# Shaping a nanobody interface against PilT

The target is the twitching motility protein PilT from Cyanophyceae.

Target sequence: MYILNTDILLDVLKGNKQAIAWFSTLTEVPMITYTVFQELMEIVRNQEQVHQMFQFIAPLPIIWPTREESAKASAYYPQCLSYGLGSIDAEIAVCAIERSATLCTLNVKKYQVIPNLKVIKPYGRSVKEKTA

Starting nanobody, numbered sequentially rather than by an antibody scheme: QVQLQESGGGLVQAGGSLRLSCAASGSISSSYITTWYRQAPGKQREWVATMLGGGSTYYASSVEGRFTLSRDNAKNTVYLQMNSLKPEDTAVYYCNLMDRRGIYWGQGTQVTVSS

Backbone model:
């Protein structure tokens, strides 16, 4: 089971070819957390972008943290701060750990400090793809 | 259950064209992601093209400018128009469809491009 972080979803939406190629290799439907969904909502600028984003993520299940998971994330947040991580990172980590899921992100080093969290970098972003 | 059927493959001379179809039967959501792959014997499966739920299309560099995706939502069918075919395009072409319930695969259609 994969949970996609915001950076992966943005790369797919922007047409990064490595991101789309990797996304197209998936054998099961990846998930996103509600927090990642909220971050995507903050990025869109107009109704056309909102429509395109909703159409992309519509087939992706959204994880709503359980009350227990939210409590664990709140309790874990002070330790995440000592790693230089925010409250969003604590919630995503708890959701992934509790489901034995693998977090997909380009910034593996950011999350490697979190115990018991499975993290992968699914593709490398080429410098040329940044301009697309 | 959703079932996918690819069609439109065959033998064509280099420089020729084919149009592949990927037709879905059964109940699918109104928003879905469709991907075409190809696999030549003894090689790894290669990504060819993807259409996102909003209709945005993306192509592998090896086919960009030659292949075009389109969709007929009334028929739940996605088309891959393949122009300027090369012998290197010879492969079994597969489509898949991702909706909220799963990822569905067709059985593939053979495309053979002769020199």
């Amino acid at each position: 089971m994969y949970i996609l972080n915001t950076d992966i979803l943005l790369d797919v939406l922007k047409g990064n070819k490595q991101a789309i190629a990797w996304f197209s290799t998936l054998t099961e439907v990846p998930m996103i957390t509600y927090t990642v969904f909220q971050e995507l909502m903050e990025i869109v600028r107009n109704q056309e972008q909102v429509h395109q984003m909703f159409q992309f993520i519509a087939p992706l299940p959204i994880i709503w943290p359980t009350r227990e998971e939210s409590a664990k994330a709140s309790a874990y947040y002070p330790q995440c701060l000592s790693y230089g991580l925010g409250s969003i990172d604590a919630e995503i980590a708890v959701c992934a750990i509790e489901r034995s899921a693998t977090l997909c992100t380009l910034n593996v080093k950011k999350y490697q400090v979190i115990p018991n969290l499975k993290v992968i970098k699914p593709y490398g972003r080429s410098v040329k793809e940044k301009t697309a | 259950q959703v079932q996918l059927q690819e069609s439109g493959g065959g033998l064509v001379q280099a420089g020729g064209s084919l149009r592949l179809s990927c037709a879905a039967s059964g109940s699918i959501s109104s928003s879905y992601i469709t991907t075409w792959y190809r696999q030549a014997p003894g090689k790894q499966r290669e990504w060819v093209a993807t259409m996102l739920g909003g209709g945005s299309t993306y192509y592998a560099s090896s086919v960009e400018g030659r292949f075009t995706l389109s969709r007929d939502n009334a028929k739940n069918t996605v088309y891959l128009q393949m122009n300027s075919l090369k012998p290197e395009d010879t492969a079994v072409y597969y489509c898949n469809l991702m909706d909220r319930r799963g990822i569905y695969w067709g059985q593939g259609t053979q495309v053979t491009v002769s020199s």

Every structure and outcome below reflects a computational prediction of the interface, and none is a laboratory measurement.

## CDR2 and the patch around target F23

It seems that Y58V, placed in the starting design, is inconsequential for predicted binding. In the binder's CDR2, valine rests against target G15 and I20 just as tyrosine does, so the aromatic ring appears dispensable here. The starting design remains the running best.

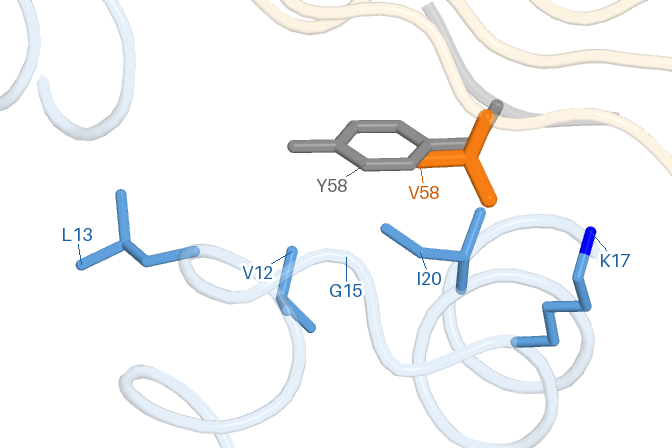
Y58V beside target G15 and I20, with the old side chain in gray, the new one in orange and target residues in blue. Dashes in these pictures mark polar contacts in a single prediction; a bond that most other predictions lack is treated as absent in the text.

The T50D+G54Q variant is predicted to lose much of its affinity and is set aside. Before these CDR2 swaps, T50 touches target I20 and hydrogen-bonds to target S24, while G54 only grazes target Q55. The variant has no reliable pose. Burying a carboxylate beside an isoleucine could be costly, but the glutamine may also contribute.

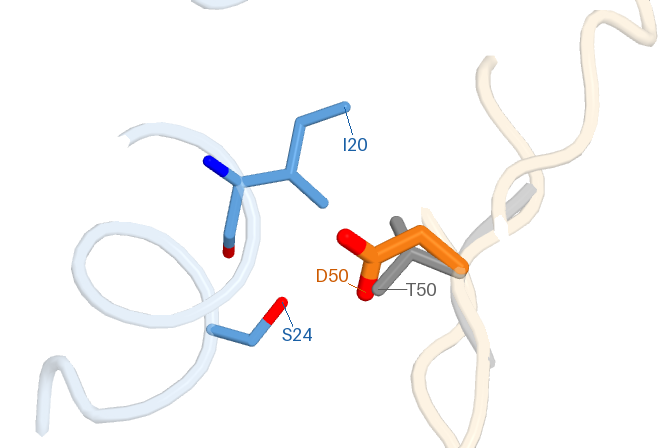
T50D near target I20 and S24, with the variant laid onto the earlier design's pose.

The model suggests that I33F+M98L leaves affinity higher than before, and this variant becomes the running best. In CDR1, phenylalanine meets the same target residues as isoleucine: F23, F56 and P59. In CDR3, leucine keeps methionine's contacts with target F23 and V29 but gives up P30. Elsewhere, binder Y58 gains contact with target K14. An aromatic ring plausibly fills this hydrophobic patch better, although neither swap can be credited alone.

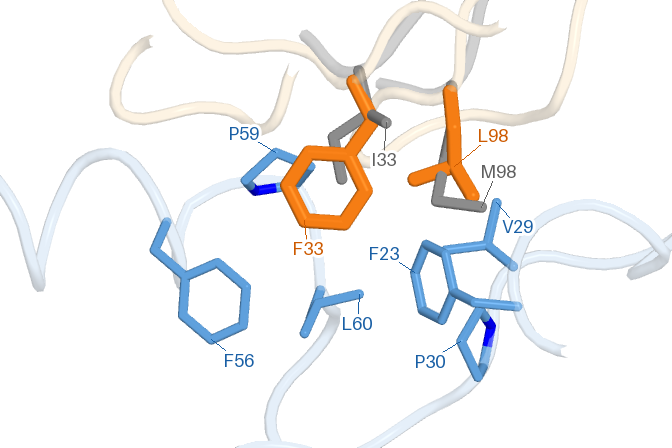
I33F+M98L among target F23, V29, P30, F56 and P59.

Calculations indicate that S31L+Y58N strongly disfavors complex formation, so neither swap is kept. In CDR1, leucine trades serine's hydrogen bonds to target Q55 for packing against target Q55 and A58. Asparagine at 58 retains target I20 but loses target K14, G15 and a hydrogen bond to the L13 backbone. Since valine is tolerated at 58, the cost may lie in polarity there, in bulk at 31, or in both.

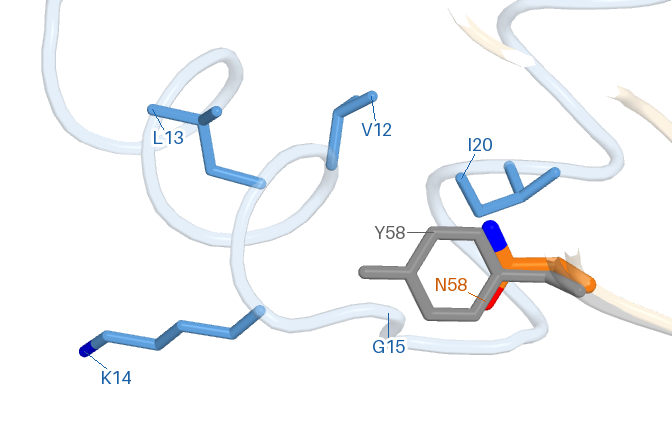
Y58N beside target L13, K14, G15 and I20.

Placed in the running best, S30G+L98H appears to make little difference to predicted binding and is not adopted. CDR1 position 30 hardly reaches the target in either form, and histidine at 98 keeps target F23 but loses V29. The pose also shifts: binder Y32 moves onto target F23, V29 and F56, while binder S31 loses its hydrogen bonds and binder F33 leaves target F56. The new packing may offset these losses.

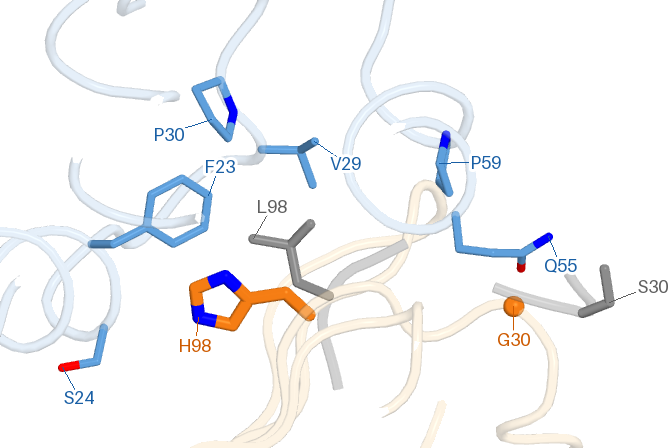
S30G+L98H with target F23, V29, Q55 and P59.

The F33L+Y59R variant is expected to bind far more weakly, and the running best stands. Leucine at 33 still meets target F23 and F56 but no longer reaches P59, and binder Y58 loses target K14. In CDR2, arginine at 59 preserves the backbone hydrogen bond to target K17, though it brings a positive charge near that lysine. Either thinner packing or repulsion could explain the result.

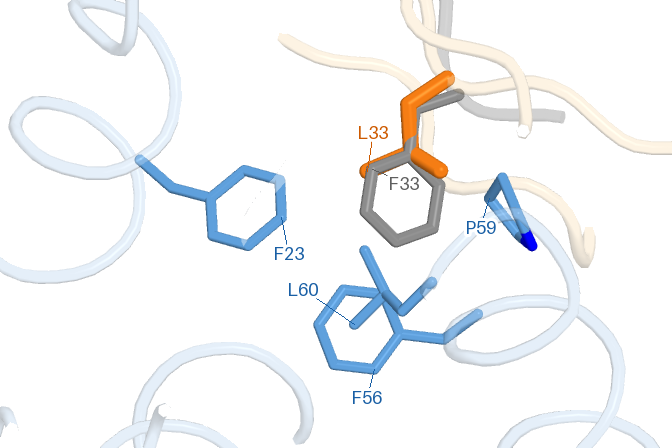
F33L with target F23, F56, P59 and L60.

## CDR2 and the target helices

According to the model, G53P raises affinity, and the swap joins the running best. Glycine in this CDR2 position only brushes target Q55 and F56, whereas proline packs against both and against target P59. Binder F33 now reaches target L60, binder I103 gains target V29, and binder L52 moves from target V12 to L13. Proline probably helps by adding nonpolar surface and stiffening the loop. The gain comes even though binder S31 loses its hydrogen bonds to target Q55, which suggests that they are not essential.

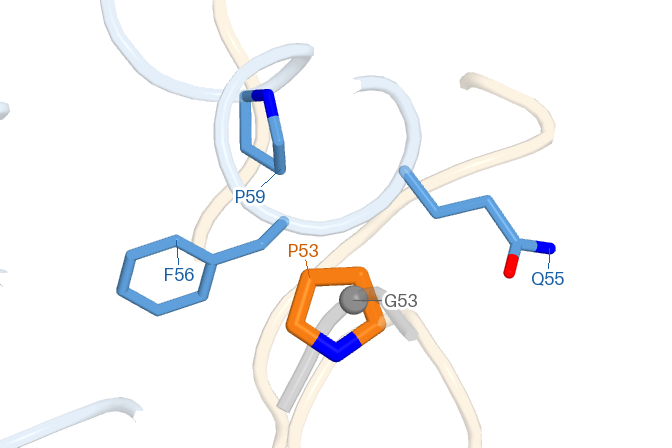
G53P beside target Q55, F56 and P59.

In the calculations, T50P is neutral toward complex formation and is not carried forward. Proline lies against target I20 as threonine does. Other contacts are exchanged: binder Y58 loses target I20, for example, while binder L52 gains target V12. Position 50 thus seems to accept a compact, uncharged residue with or without a hydroxyl.

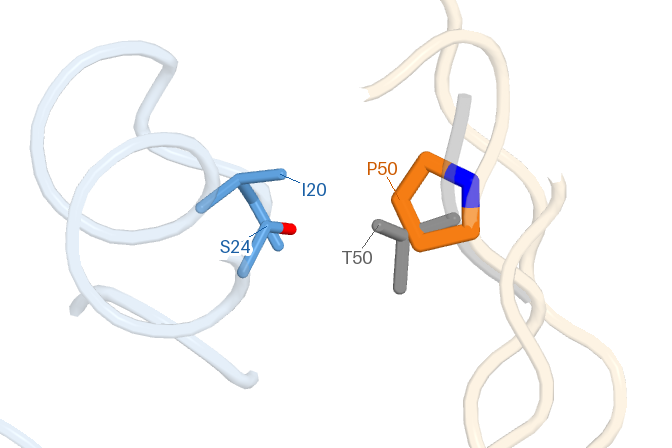
T50P beside target I20 and S24.

It seems that F33V+Y59R is highly unfavorable to predicted binding, and the pair is dropped. Valine at 33 keeps only target F23, losing F56, P59 and L60. Arginine again preserves the backbone bond to target K17, but binder Y58 loses its bond to target L13. Lost packing is a likely cause, yet arginine accompanies both this valine and the earlier leucine, so its share is unknown.

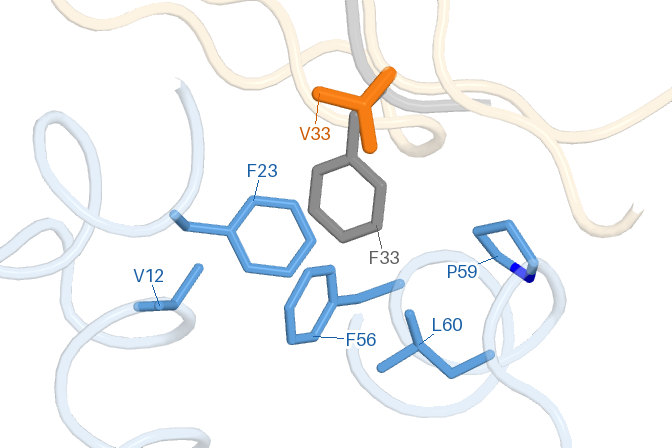
F33V with target F23, F56, P59 and L60.

The Y58F+D99R variant is predicted to roughly match the affinity of the running best, which stays unchanged. Without a hydroxyl, phenylalanine at 58 cannot bond to the target L13 backbone, but it still covers target K14, G15 and I20. CDR3 position 99 only skims target V29 and P59 with either charge. As with Y58V, nonpolar contact appears sufficient at 58.

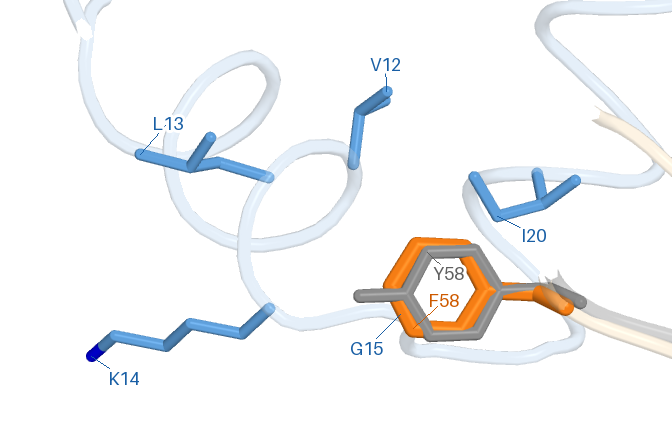
Y58F beside target L13, K14, G15 and I20.

The model suggests that F33V+P53S leaves affinity far lower than before, so it is discarded. Valine at 33 again touches only target F23. Serine at 53 keeps target P59 and replaces proline's packing on target Q55 and F56 with hydrogen bonds to their backbone. These new bonds apparently cannot make up for the hydrophobic contact lost across both positions.

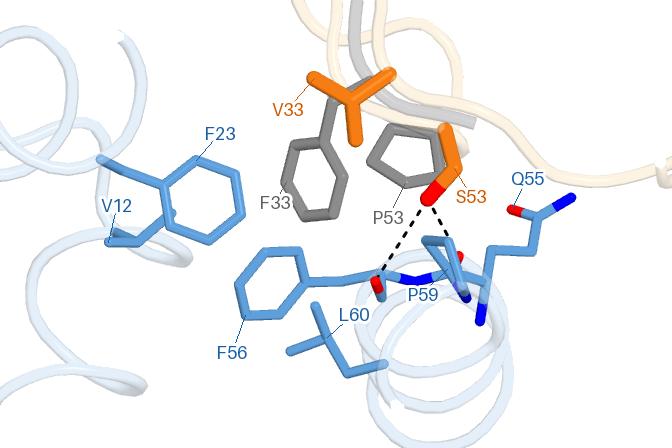
F33V+P53S among target F23, Q55, F56, P59 and L60.

## CDR3 and the surface around target P59

Calculations indicate that S31H+L98E strongly disfavors complex formation, and neither swap is retained. In the running best, S31 lies against target P59, and L98 against target F23 and V29. The variant cannot be placed with confidence, so its contacts offer no explanation. A glutamate on that nonpolar surface is a plausible liability, as is the larger residue at 31.

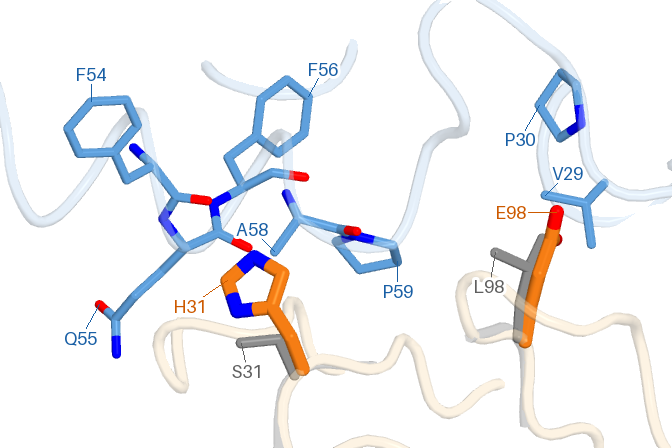
S31H+L98E near target V29, P30, Q55 and P59, with the variant laid onto the earlier design's pose.

On its own, L98A appears very unfavorable to predicted binding, so leucine stays. Alanine loses target F23 and V29 and makes only a glancing contact with target P59. This single swap isolates position 98, which seems to need enough length to reach target F23, as methionine, leucine and histidine all do.

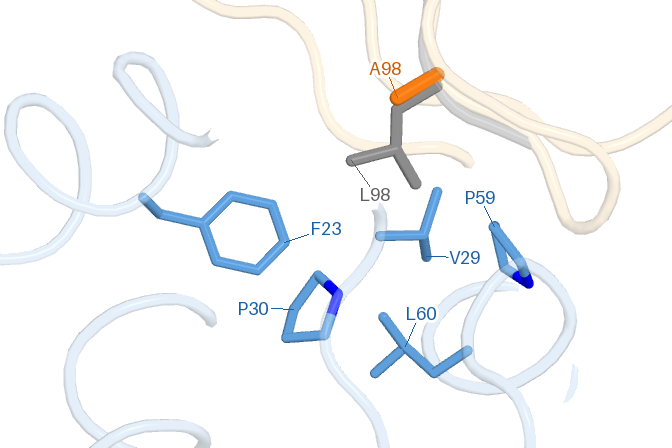
L98A with target F23, V29 and P59.

The P53F+Y59F variant is expected to lose a great deal of affinity and is not kept. Despite its size, phenylalanine at 53 touches only target Q55, giving up proline's contacts with target F56 and P59. Position 59 retains its backbone bond to target K17. Shape may matter more than hydrophobicity at 53, although an effect of removing the hydroxyl at 59 cannot be excluded.

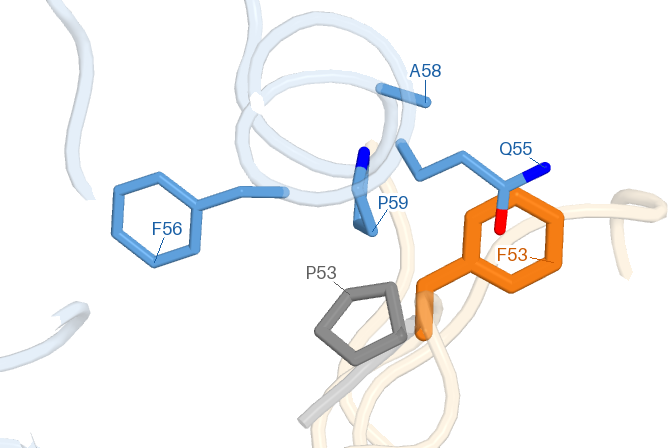
P53F beside target Q55, F56, A58 and P59.

In the model, G54T+R100I leaves affinity higher, and both swaps enter the running best. Where glycine at 54 scarcely meets target Q55, threonine packs against target Q52 and F56. In CDR3, isoleucine at 100 loses arginine's backbone hydrogen bond with target P59, but keeps the packing there and adds target P61. Both swaps extend contact around the hydrophobic patch, and either could account for the gain.

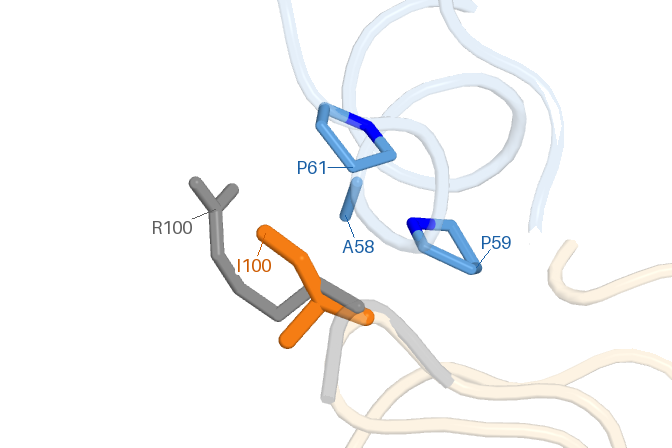
R100I beside target A58, P59 and P61.

The calculations show F33I+I103V strongly disfavoring complex formation, so the running best is unchanged. Back at position 33, isoleucine now contacts only target F23, losing F56, P59 and L60. In CDR3, valine at 103 holds target T27 and E28 but loses the hydrophobic L26 and V29. Each smaller side chain sheds nonpolar contact, and both may contribute.

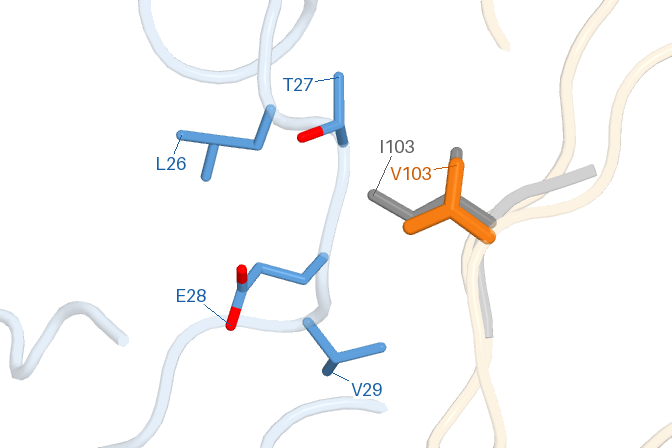
I103V along target L26, T27, E28 and V29.

It seems that F33V+P53L, placed in the running best, is severely unfavorable to predicted binding, and it is set aside. Binder F33 and P53 together cover target F23, Q55, F56, P59 and L60, but no dependable pose emerges once they are replaced. The outcome agrees with earlier replacements of these residues, though it cannot be traced to particular contacts.

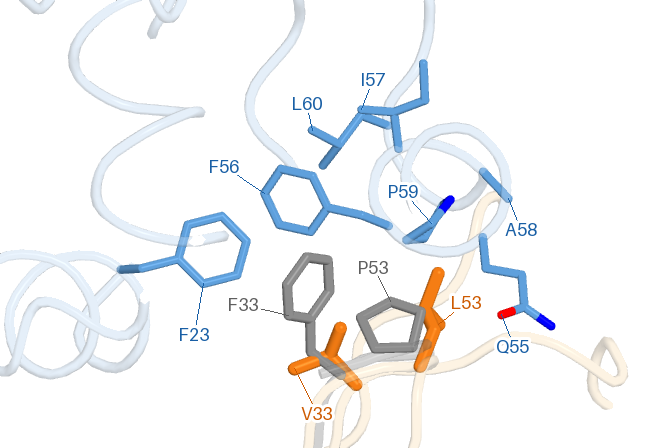
F33V+P53L with target F23, Q55, F56, P59 and L60.

## The whole interface

The overall best design carries I33F+G53P+G54T+M98L+R100I. It is predicted to bind far better than the starting nanobody, and its interface is modelled with confidence.

Final sequence: QVQLQESGGGLVQAGGSLRLSCAASGSISSSYFTTWYRQAPGKQREWVATMLPTGSTYYASSVEGRFTLSRDNAKNTVYLQMNSLKPEDTAVYYCNLLDIRGIYWGQGTQVTVSS

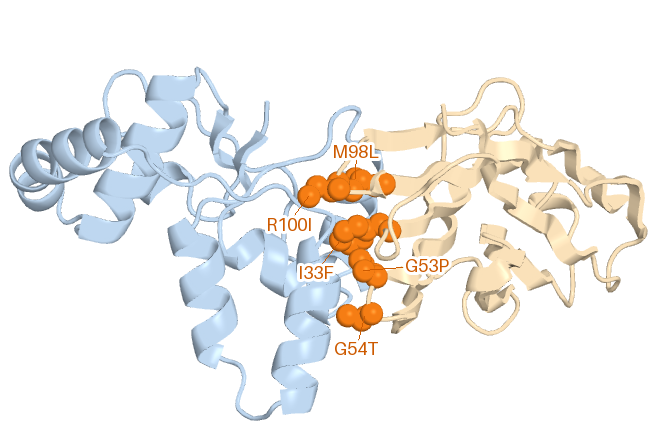
The final complex, with the target in pale blue, the binder in pale orange and side chains that differ from the start as orange spheres.

The predictions favor a binder that closely covers the nonpolar surface formed by target F23, V29, F56, P59 and L60. The clearest evidence, from single swaps, supports proline at binder position 53 and a side chain with leucine's reach at 98. Phenylalanine is favored at 33: every variant that shrinks it fares far worse, though each also carries another swap. Around this core, binder T54 and I100 are favored as a pair, and binder I103 spans the target loop from L26 to V29.

Along the neighboring target helix, binder T35, Y37 and T50 hydrogen-bond to target S24, and binder W47 lies against target K17, I20 and A21. Target K17 also forms hydrogen bonds with binder S61 and the binder Y59 backbone, and a salt bridge with binder E64. Most of these binder positions are never varied, so their importance is inferred from the structure alone. There is some freedom nearby, as binder position 50 tolerates proline and 58 tolerates valine or phenylalanine.

The predictions argue against trimming the binder's hydrophobic side chains at 33, 98 and possibly 103, and against replacing its proline at 53. More tentatively, because the evidence comes from paired swaps, they disfavor acidic residues at 50 or 98, bulky residues at 31, asparagine at 58 and arginine at 59. Overall, they favor well-fitted nonpolar packing over additional hydrogen bonds.